Mutations in a nanobody directed at a Schumannella stress-response protein

The target was the stress-response A/B barrel domain-containing protein from Schumannella.

Target sequence: MLRHVLIFTLKSDDPTEKAHQVAEIRAKLVGLMDVIPEIKRMDVPADSTGIPRNGDFAIDSDFDDAAGLQAYIDHPAHVEVAKFIGTLVASRAAIDFTL

Starting nanobody, numbered sequentially along the chain: QVQLQESGGGLVQAGGSLRLSCAASERTSYFPSMGWFRQGPGKEREFAAAIIFVGDITYYADSVKGRFTISRDNDKNTVYLQMNSLKPDDTAVYYCAARTQSYRGVPGSPSQYDYWGQGTQVTVSS

Backbone model:
């Protein structure tokens, strides 16, 4: 099992706009599980505290192995969702680790 | 917390058309998927149509393929079911449903859906 974790910061400074954007991002990412069988788990939590140095939301996901992760990354549906996310985010960081 | 309200049901002659609407109290873009189910007299609730919003992937029961079309309008927070070439066997209460999770396979099981409308009656006369 390979865990794929990202933390994102949104460009927007408006809390109401950020909540809307995270809700839409979550729906799109969770929806990928219906079209990309390699995704074994997809969670998209929002930051609950508002601490200024924290990111705004995360991707917390599982794949069987590196090949499964690569298939997800290259999948056309993921590419489109990643483009959408990219229009909204200022930064991202990622870590992948085995369980 | 999420409210779904169907409208557009009624009485129609066989061969006619009807468009059902489902208004959501939240933005429809907050759900991975929404769908329509129906329950005829003395029958169990059965799948009619669903849409997976990422990729706009649509699913239909065999009994409605080519006659029914599911679509959405994000600006109005509404999902539609366009029903053409209606038959008496299409007589049922039609339910809109939304799900917050993803399940593998066809999104046709009622247990996959977290929110349901109260239903709208469609009656097709011969």
């Amino acid at each position: 099992m390979l865990r794929h974790v990202l933390i994102f910061t949104l460009k927007s400074d408006d809390p109401t706009e950020k909540a809307h954007q995270v809700a839409e991002i979550r729906a799109k990412l969770v929806g990928l599980m219906d079209v990309i069988p390699e995704i074994k788990r997809m969670d998209v939590p929002a930051d609950s505290t508002g601490i200024p140095r924290n990111g705004d939301f995360a991707i917390d996901s599982d794949f069987d192995d590196a090949a499964g992760l690569q298939a997800y990354i290259d999948h056309p549906a993921h590419v489109e969702v990643a483009k959408f996310i990219g229009t909204l985010v200022a930064s991202r960081a990622a870590i992948d680790f085995t369980l | 917390q999420v409210q779904l309200q169907e409208s557009g049901g009624g009485l129609v002659q066989a061969g006619g058309s009807l468009r059902l609407s489902c208004a959501a109290s939240e933005r429809t873009s907050y759900f991975p998927s929404m769908g329509w189910f129906r329950q005829g007299p003395g029958k169990e609730r059965e799948f009619a149509a669903a849409i997976i919003f990422v990729g706009d992937i649509t699913y239909y029961a065999d009994s409605v393929k080519g006659r029914f079309t599911i679509s959405r309008d994000n600006d109005k927070n509404t999902v539609y079911l366009q029903m053409n070439s209606l038959k008496p066997d299409d007589t049922a209460v039609y339910y809109c449903a939304a799900r917050t999770q993803s399940y593998r396979g066809v999104p046709g099981s009622p247990s996959q859906y977290d929110y349901w409308g109260q239903g709208t009656q469609v009656t097709v006369s011969s």

All structures and binding outcomes here were computed, not measured.

The complex formed with the binder bearing Ser29Thr, Thr100Arg and Arg104Leu was predicted to be looser than with the starting design, which remained the parent sequence. In CDR3, Arg104 had hydrogen-bonded to the target backbone at Met33, Pro37 and Ile39. Leucine still lay against Pro37, but its side chain could donate no hydrogen bonds. Binder positions 29 and 100 kept their contacts and Ser102 gained a bond to the backbone of target Val30, so the missing arginine was the likeliest cost.

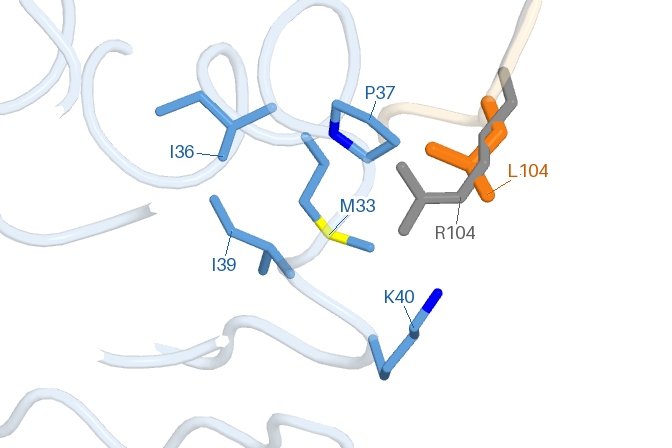
Arg104Leu beside target Met33, Pro37 and Ile39, with the old side chain gray, the new one orange and the target's residues blue. Dashes in these pictures mark polar contacts in a single prediction; a bond that most other predictions lack is treated as absent in the text.

Given Arg27Ile, Gln101His and Arg104Lys, the variant was expected to fall short of the parent sequence in binding. Lysine preserved the charge at binder position 104, yet lost the backbone hydrogen bonds and sat near the like-charged target Lys40. This suggested that the site needed arginine's broad array of donors more than its charge. In CDR1, Ile27 also gave up the contact with target His20, while His101 stayed as peripheral as the glutamine had been.

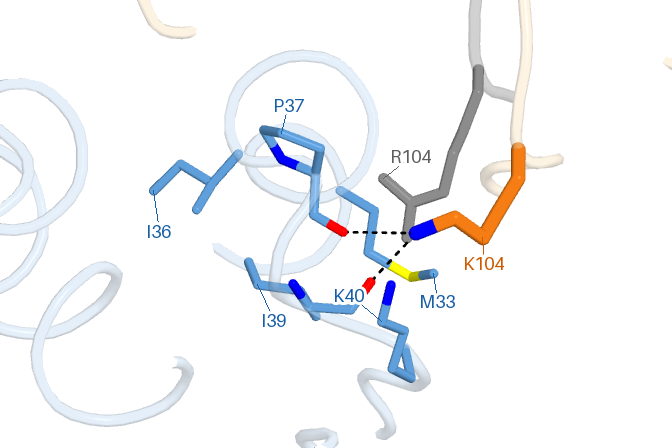
Arg104Lys near target Met33, Pro37, Ile39 and Lys40.

For Phe31Met, Val54Met and Ser102Tyr, the prediction was greatly weakened binding. In the parent sequence, Val54 of CDR2 rested on target Gly31, Ser102 of CDR3 fitted against target Val30 and hydrogen-bonded to Asp34, and Phe31 only grazed target Ala27. Larger side chains at 54 and 102 may have crowded the target helix, but the variant could not be placed reliably, leaving that explanation uncertain.

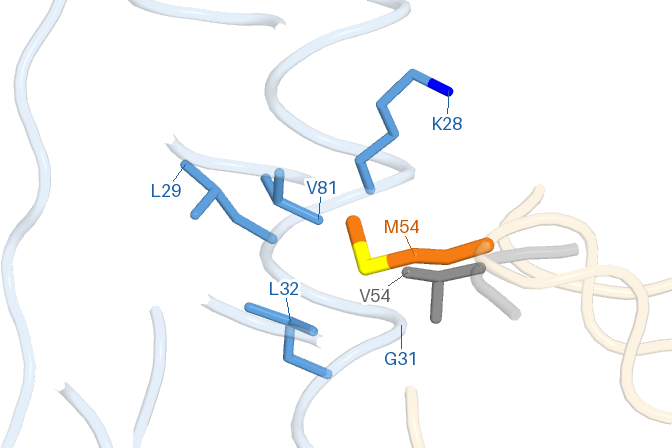
Val54Met, laid onto the earlier design's pose, near target Lys28, Gly31 and Leu32.

Pro32Ala, Val54Leu and Gln101Glu, applied together, yielded a much looser predicted binder, with no dependable binding geometry. Pro32 of CDR1 had packed against target Ala27 and Val30. Alanine would offer less surface there and free the loop backbone, while leucine would add bulk where binder Val54 met target Gly31. Glu101 added a negative charge at a marginal contact, and these effects could not be separated.

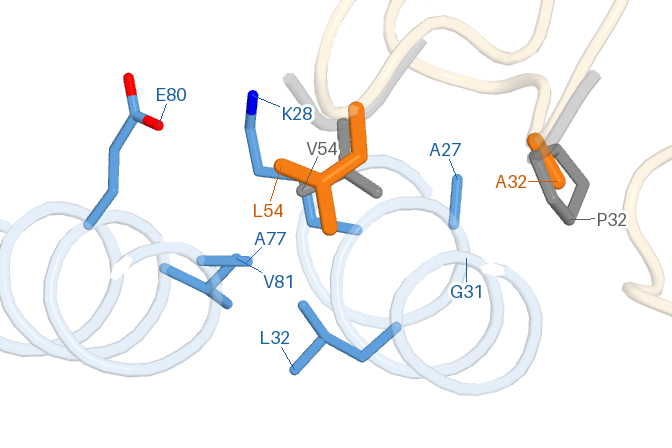
Val54Leu and Pro32Ala with target Ala27, Lys28, Gly31 and Leu32.

With Ser29Gln, Arg99Lys and Arg104Leu, the binder ended up binding worse in the model. Gln29 still touched target Glu24 but lost the hydrogen bond, whereas Lys99 preserved the salt bridge to target Asp34. Leu104 again forfeited the arginine's backbone bonds, this time settling against target Lys40. New contacts from binder Ile52 to target Gly31 and from binder Tyr59 to the Asp34 backbone apparently did not compensate.

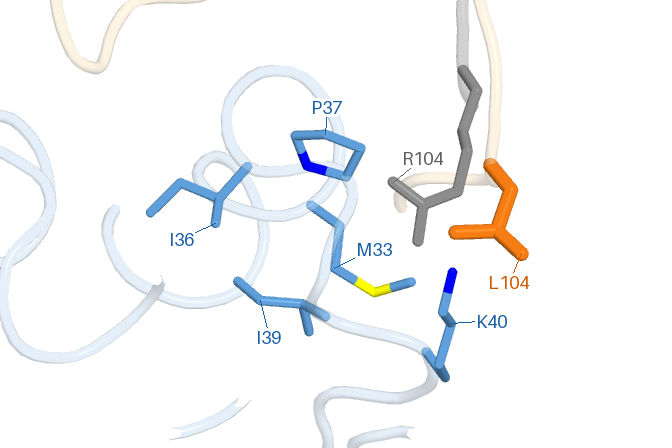
Arg104Leu among target Met33, Pro37, Ile39 and Lys40.

The complex with the binder bearing Arg27Thr and Pro32Met was computed to be far looser than with the parent sequence. Both mutations replaced CDR1 residues that touched the target, Arg27 at His20 and Pro32 at Ala27 and Val30. No trustworthy arrangement emerged for the variant. Exchanging a rigid ring for flexible methionine may have unsettled the loop, although Thr27 could have contributed.

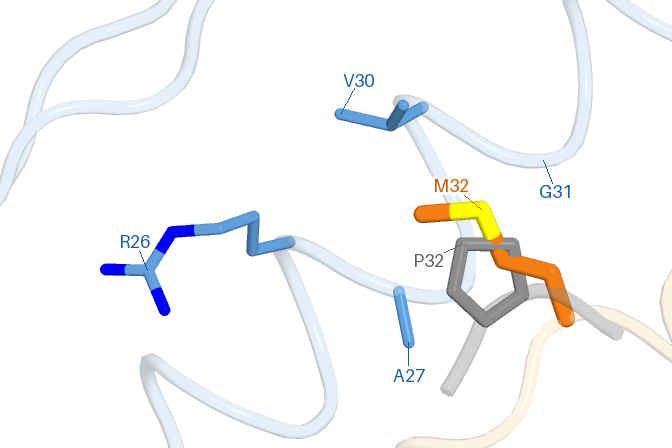
Pro32Met facing target Arg26, Ala27, Val30 and Gly31.

Given Ser29Asn and Phe31Ile, the variant was expected to bind less well than the parent sequence. The local contacts did not explain this, since Asn29 kept the hydrogen bond to target Glu24 and Ile31 still brushed target Ala27. Farther away, binder Arg104 shifted from target Pro37 to Lys40 and binder Ile52 reached target Gly31, hinting at a small change in how the nanobody sat.

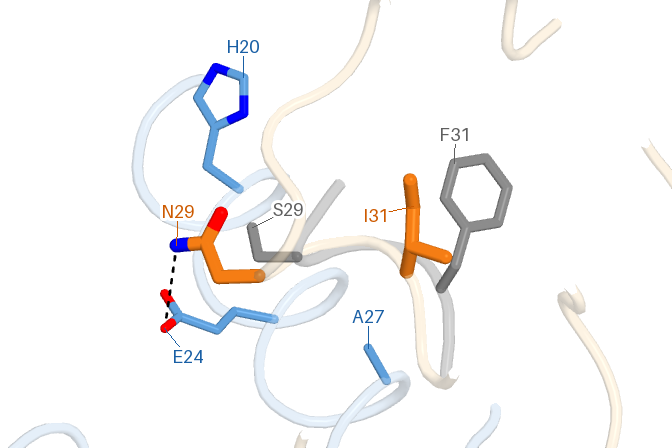
Ser29Asn and Phe31Ile near target His20, Glu24 and Ala27.

For Tyr30Ala, Pro32Leu and Val54Leu, the computed call was sharply weakened binding, and the binder found no convincing position. Its Tyr30 had hydrogen-bonded to target His20 and covered His20, Ala23 and Glu24, a span that alanine could not reach. The leucines also enlarged side chains already lying against the target helix, so lost contact and crowding were both plausible causes.

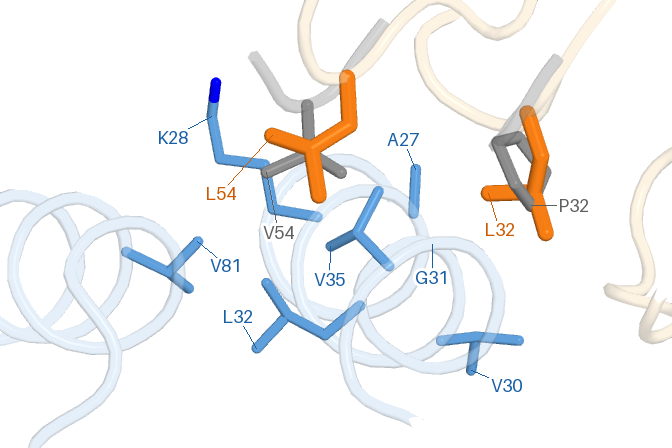
Val54Leu and Pro32Leu along target Ala27, Val30, Gly31 and Leu32.

Thr100Val and Gly105Leu, applied to the still unchanged starting design, yielded a tighter predicted binder, which became the parent sequence. Val100 retained the hydrogen bond to target Arg26, which ran through the binder's backbone and needed no threonine hydroxyl. Gly105 had made no lasting contact, but Leu105 bonded through its own backbone to target Asp34, while binder Ser102 lost a bond to that residue. Replacing glycine may have steadied CDR3, though neither mutation was tested alone.

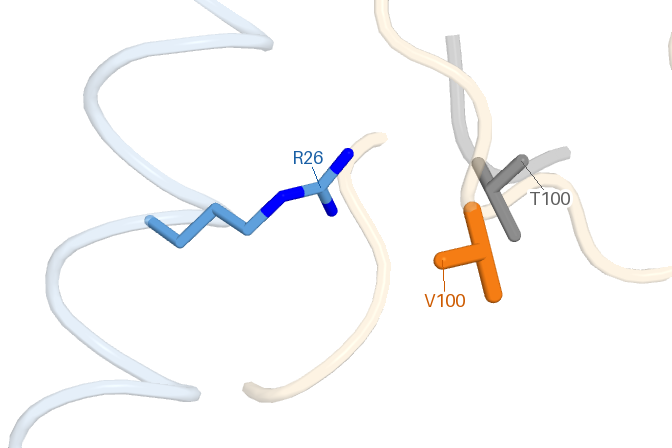
Thr100Val beside target Arg26.

As for Phe31Ile, Gly55Ala and Gln112Arg, the binder ended up with better predicted binding, and all three were carried forward. The contacts offered little explanation. Ile31 remained at the fringe of target Ala27, Ala55 just reached target Val35, and Arg112 made no stable contact. Target Glu24 even lost a salt bridge with binder Arg27 and a hydrogen bond with Ser29. Phe31Ile had now appeared in both a loss and a gain, so its own effect was unclear.

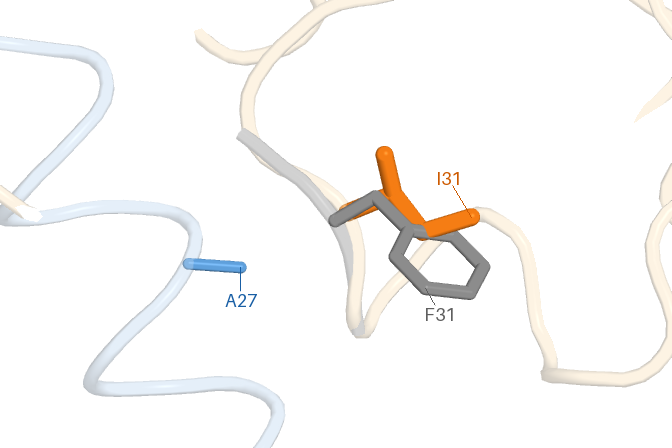
Phe31Ile next to target Ala27.

The complex with the binder bearing Ser29Tyr and Val100Trp was predicted to be looser than with the new parent sequence. Tyr29 lay against target Glu24 as serine had, and Trp100 kept the backbone bond to target Arg26. The large rings thus bought no new interaction, although the contacts did not reveal why the variant fared worse.

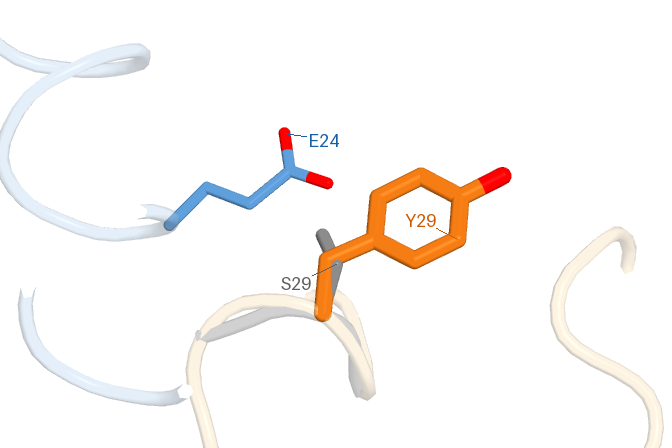
Ser29Tyr beside target Glu24.

Given Ser33Gly and Ser102Arg, the variant was expected to fall far short of the parent sequence. Binder Ser102 had been touching target Val30 and hydrogen-bonding to Asp43. Arginine formed a salt bridge with Asp43 but also brought its charge close to target Arg41. Gly33 lost a faint contact with target Asp34, and binder Tyr30 lost its bond to target His20. Repulsion, bulk or a more flexible CDR1 may have outweighed the new ion pair.

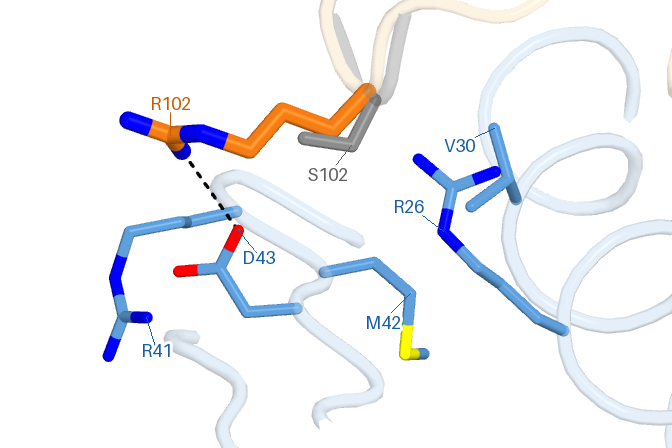
Ser102Arg among target Val30, Arg41 and Asp43.

For Ile57Lys, Tyr59Phe and Arg99His, the prediction was improved binding, and this variant became the parent sequence. In CDR2, Lys57 traded isoleucine's packing against target Val35 for a hydrogen bond to the backbone of target Asp34, while Phe59 stayed marginal. His99 gave up the salt bridge to Asp34 and only skimmed that residue and target Val30. The bridge was therefore dispensable in this combination, perhaps because the lysine's bond made up for it.

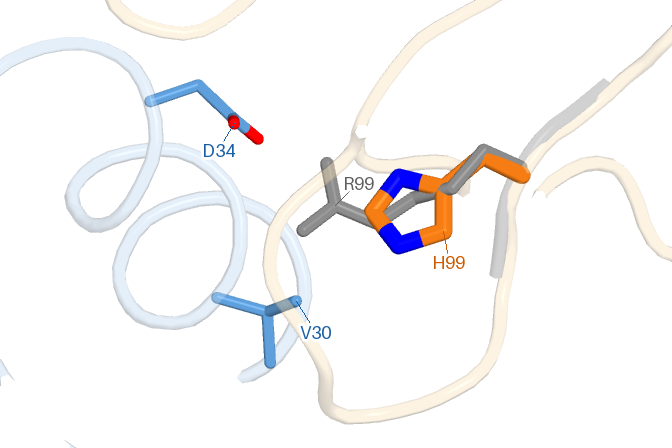
Arg99His near target Val30 and Asp34.

Tyr30Ile, Ile52Leu and Tyr103Arg, applied to that binder, yielded looser modelled binding. Ile30 still met target Ala23 and Glu24 but, lacking tyrosine's reach and hydroxyl, lost His20 entirely. Leu52 and Arg103 kept their predecessors' contacts, although binder Ala55 lost its packing with target Val35 and Lys57 its bond to target Asp34. The cost may have been shared between CDR1 and CDR2.

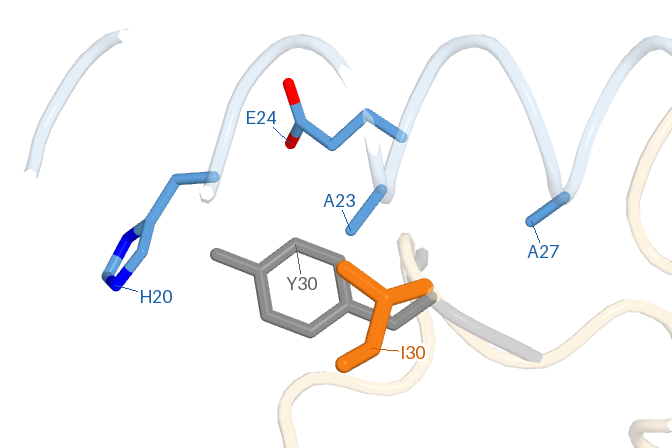
Tyr30Ile facing target His20, Ala23 and Glu24.

With Tyr30Arg and Pro32Tyr, the binder ended up binding far worse by prediction, and its placement on the target was unresolved. These mutations replaced the main CDR1 contacts along the target helix from His20 to Val30. Arginine probably mimicked the aromatic packing poorly, and tyrosine may have been too large for the space that proline occupied.

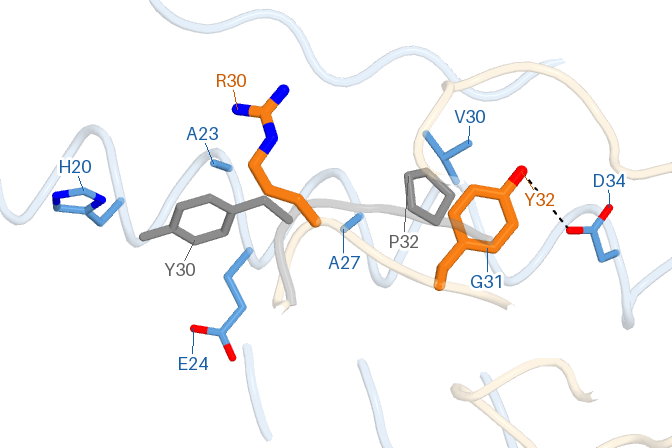
Pro32Tyr and Tyr30Arg along target His20, Glu24, Ala27 and Val30.

The complex with the binder bearing Pro32Ile and Tyr103Phe was computed to be looser than with the parent sequence. Ile32 preserved the packing against target Ala27 and Val30, and Phe103 remained peripheral. However, binder Tyr30 lost its hold on target His20 and Ala23, which added packing by binder Lys57 and Ser102 apparently did not offset. This suggested that proline helped to position the nearby tyrosine as well as filling space.

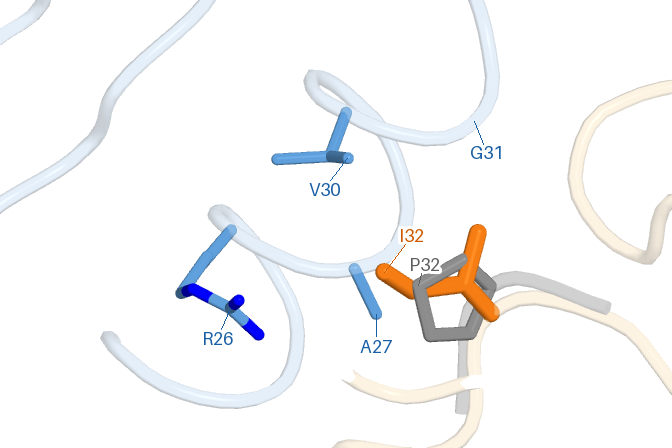
Pro32Ile against target Ala27 and Val30.

The best design combined Phe31Ile, Gly55Ala, Ile57Lys, Tyr59Phe, Arg99His, Thr100Val, Gly105Leu and Gln112Arg. It was predicted to bind far better than the starting nanobody, with a confidently modelled interface.

Final sequence: QVQLQESGGGLVQAGGSLRLSCAASERTSYIPSMGWFRQGPGKEREFAAAIIFVADKTFYADSVKGRFTISRDNDKNTVYLQMNSLKPDDTAVYYCAAHVQSYRLVPGSPSRYDYWGQGTQVTVSS

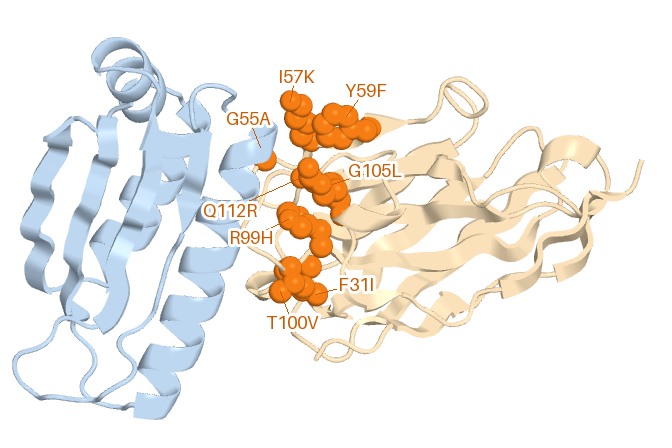
The final complex, with the target pale blue, the binder pale orange and the side chains that differ from the start as orange spheres.

The predictions favored a binder that fitted closely along the target's helical surface from His20 to Val35 and hydrogen-bonded to the exposed backbone near its end. In CDR1, they favored a hydroxyl-bearing aromatic, Tyr30, over target His20, Ala23 and Glu24, with small Ser29 beside it and rigid Pro32 on target Ala27 and Val30. In CDR2, the aliphatic Ile52, Val54 and Ala55 covered target Lys28, Gly31, Leu32, Asp34 and Val35, while Lys57 supplied a donor to the Asp34 backbone. In CDR3, Arg104 bonded to the target backbone at Met33 and Ile39, and small, polar Ser102 bonded to target Arg26. The aliphatic Val100 and Leu105 used their own backbones to engage target Arg26 and Asp34, respectively.

Because mutations always came in groups, these preferences remained inferences. The predictions disfavored every variant that replaced binder Ser29, Tyr30, Pro32 or Arg104, enlarged Val54 or Ser102, or brought an unfavorable positive charge close to target Lys40 or Arg41. The predicted gains came from variants that left those binder residues intact and changed the positions around them.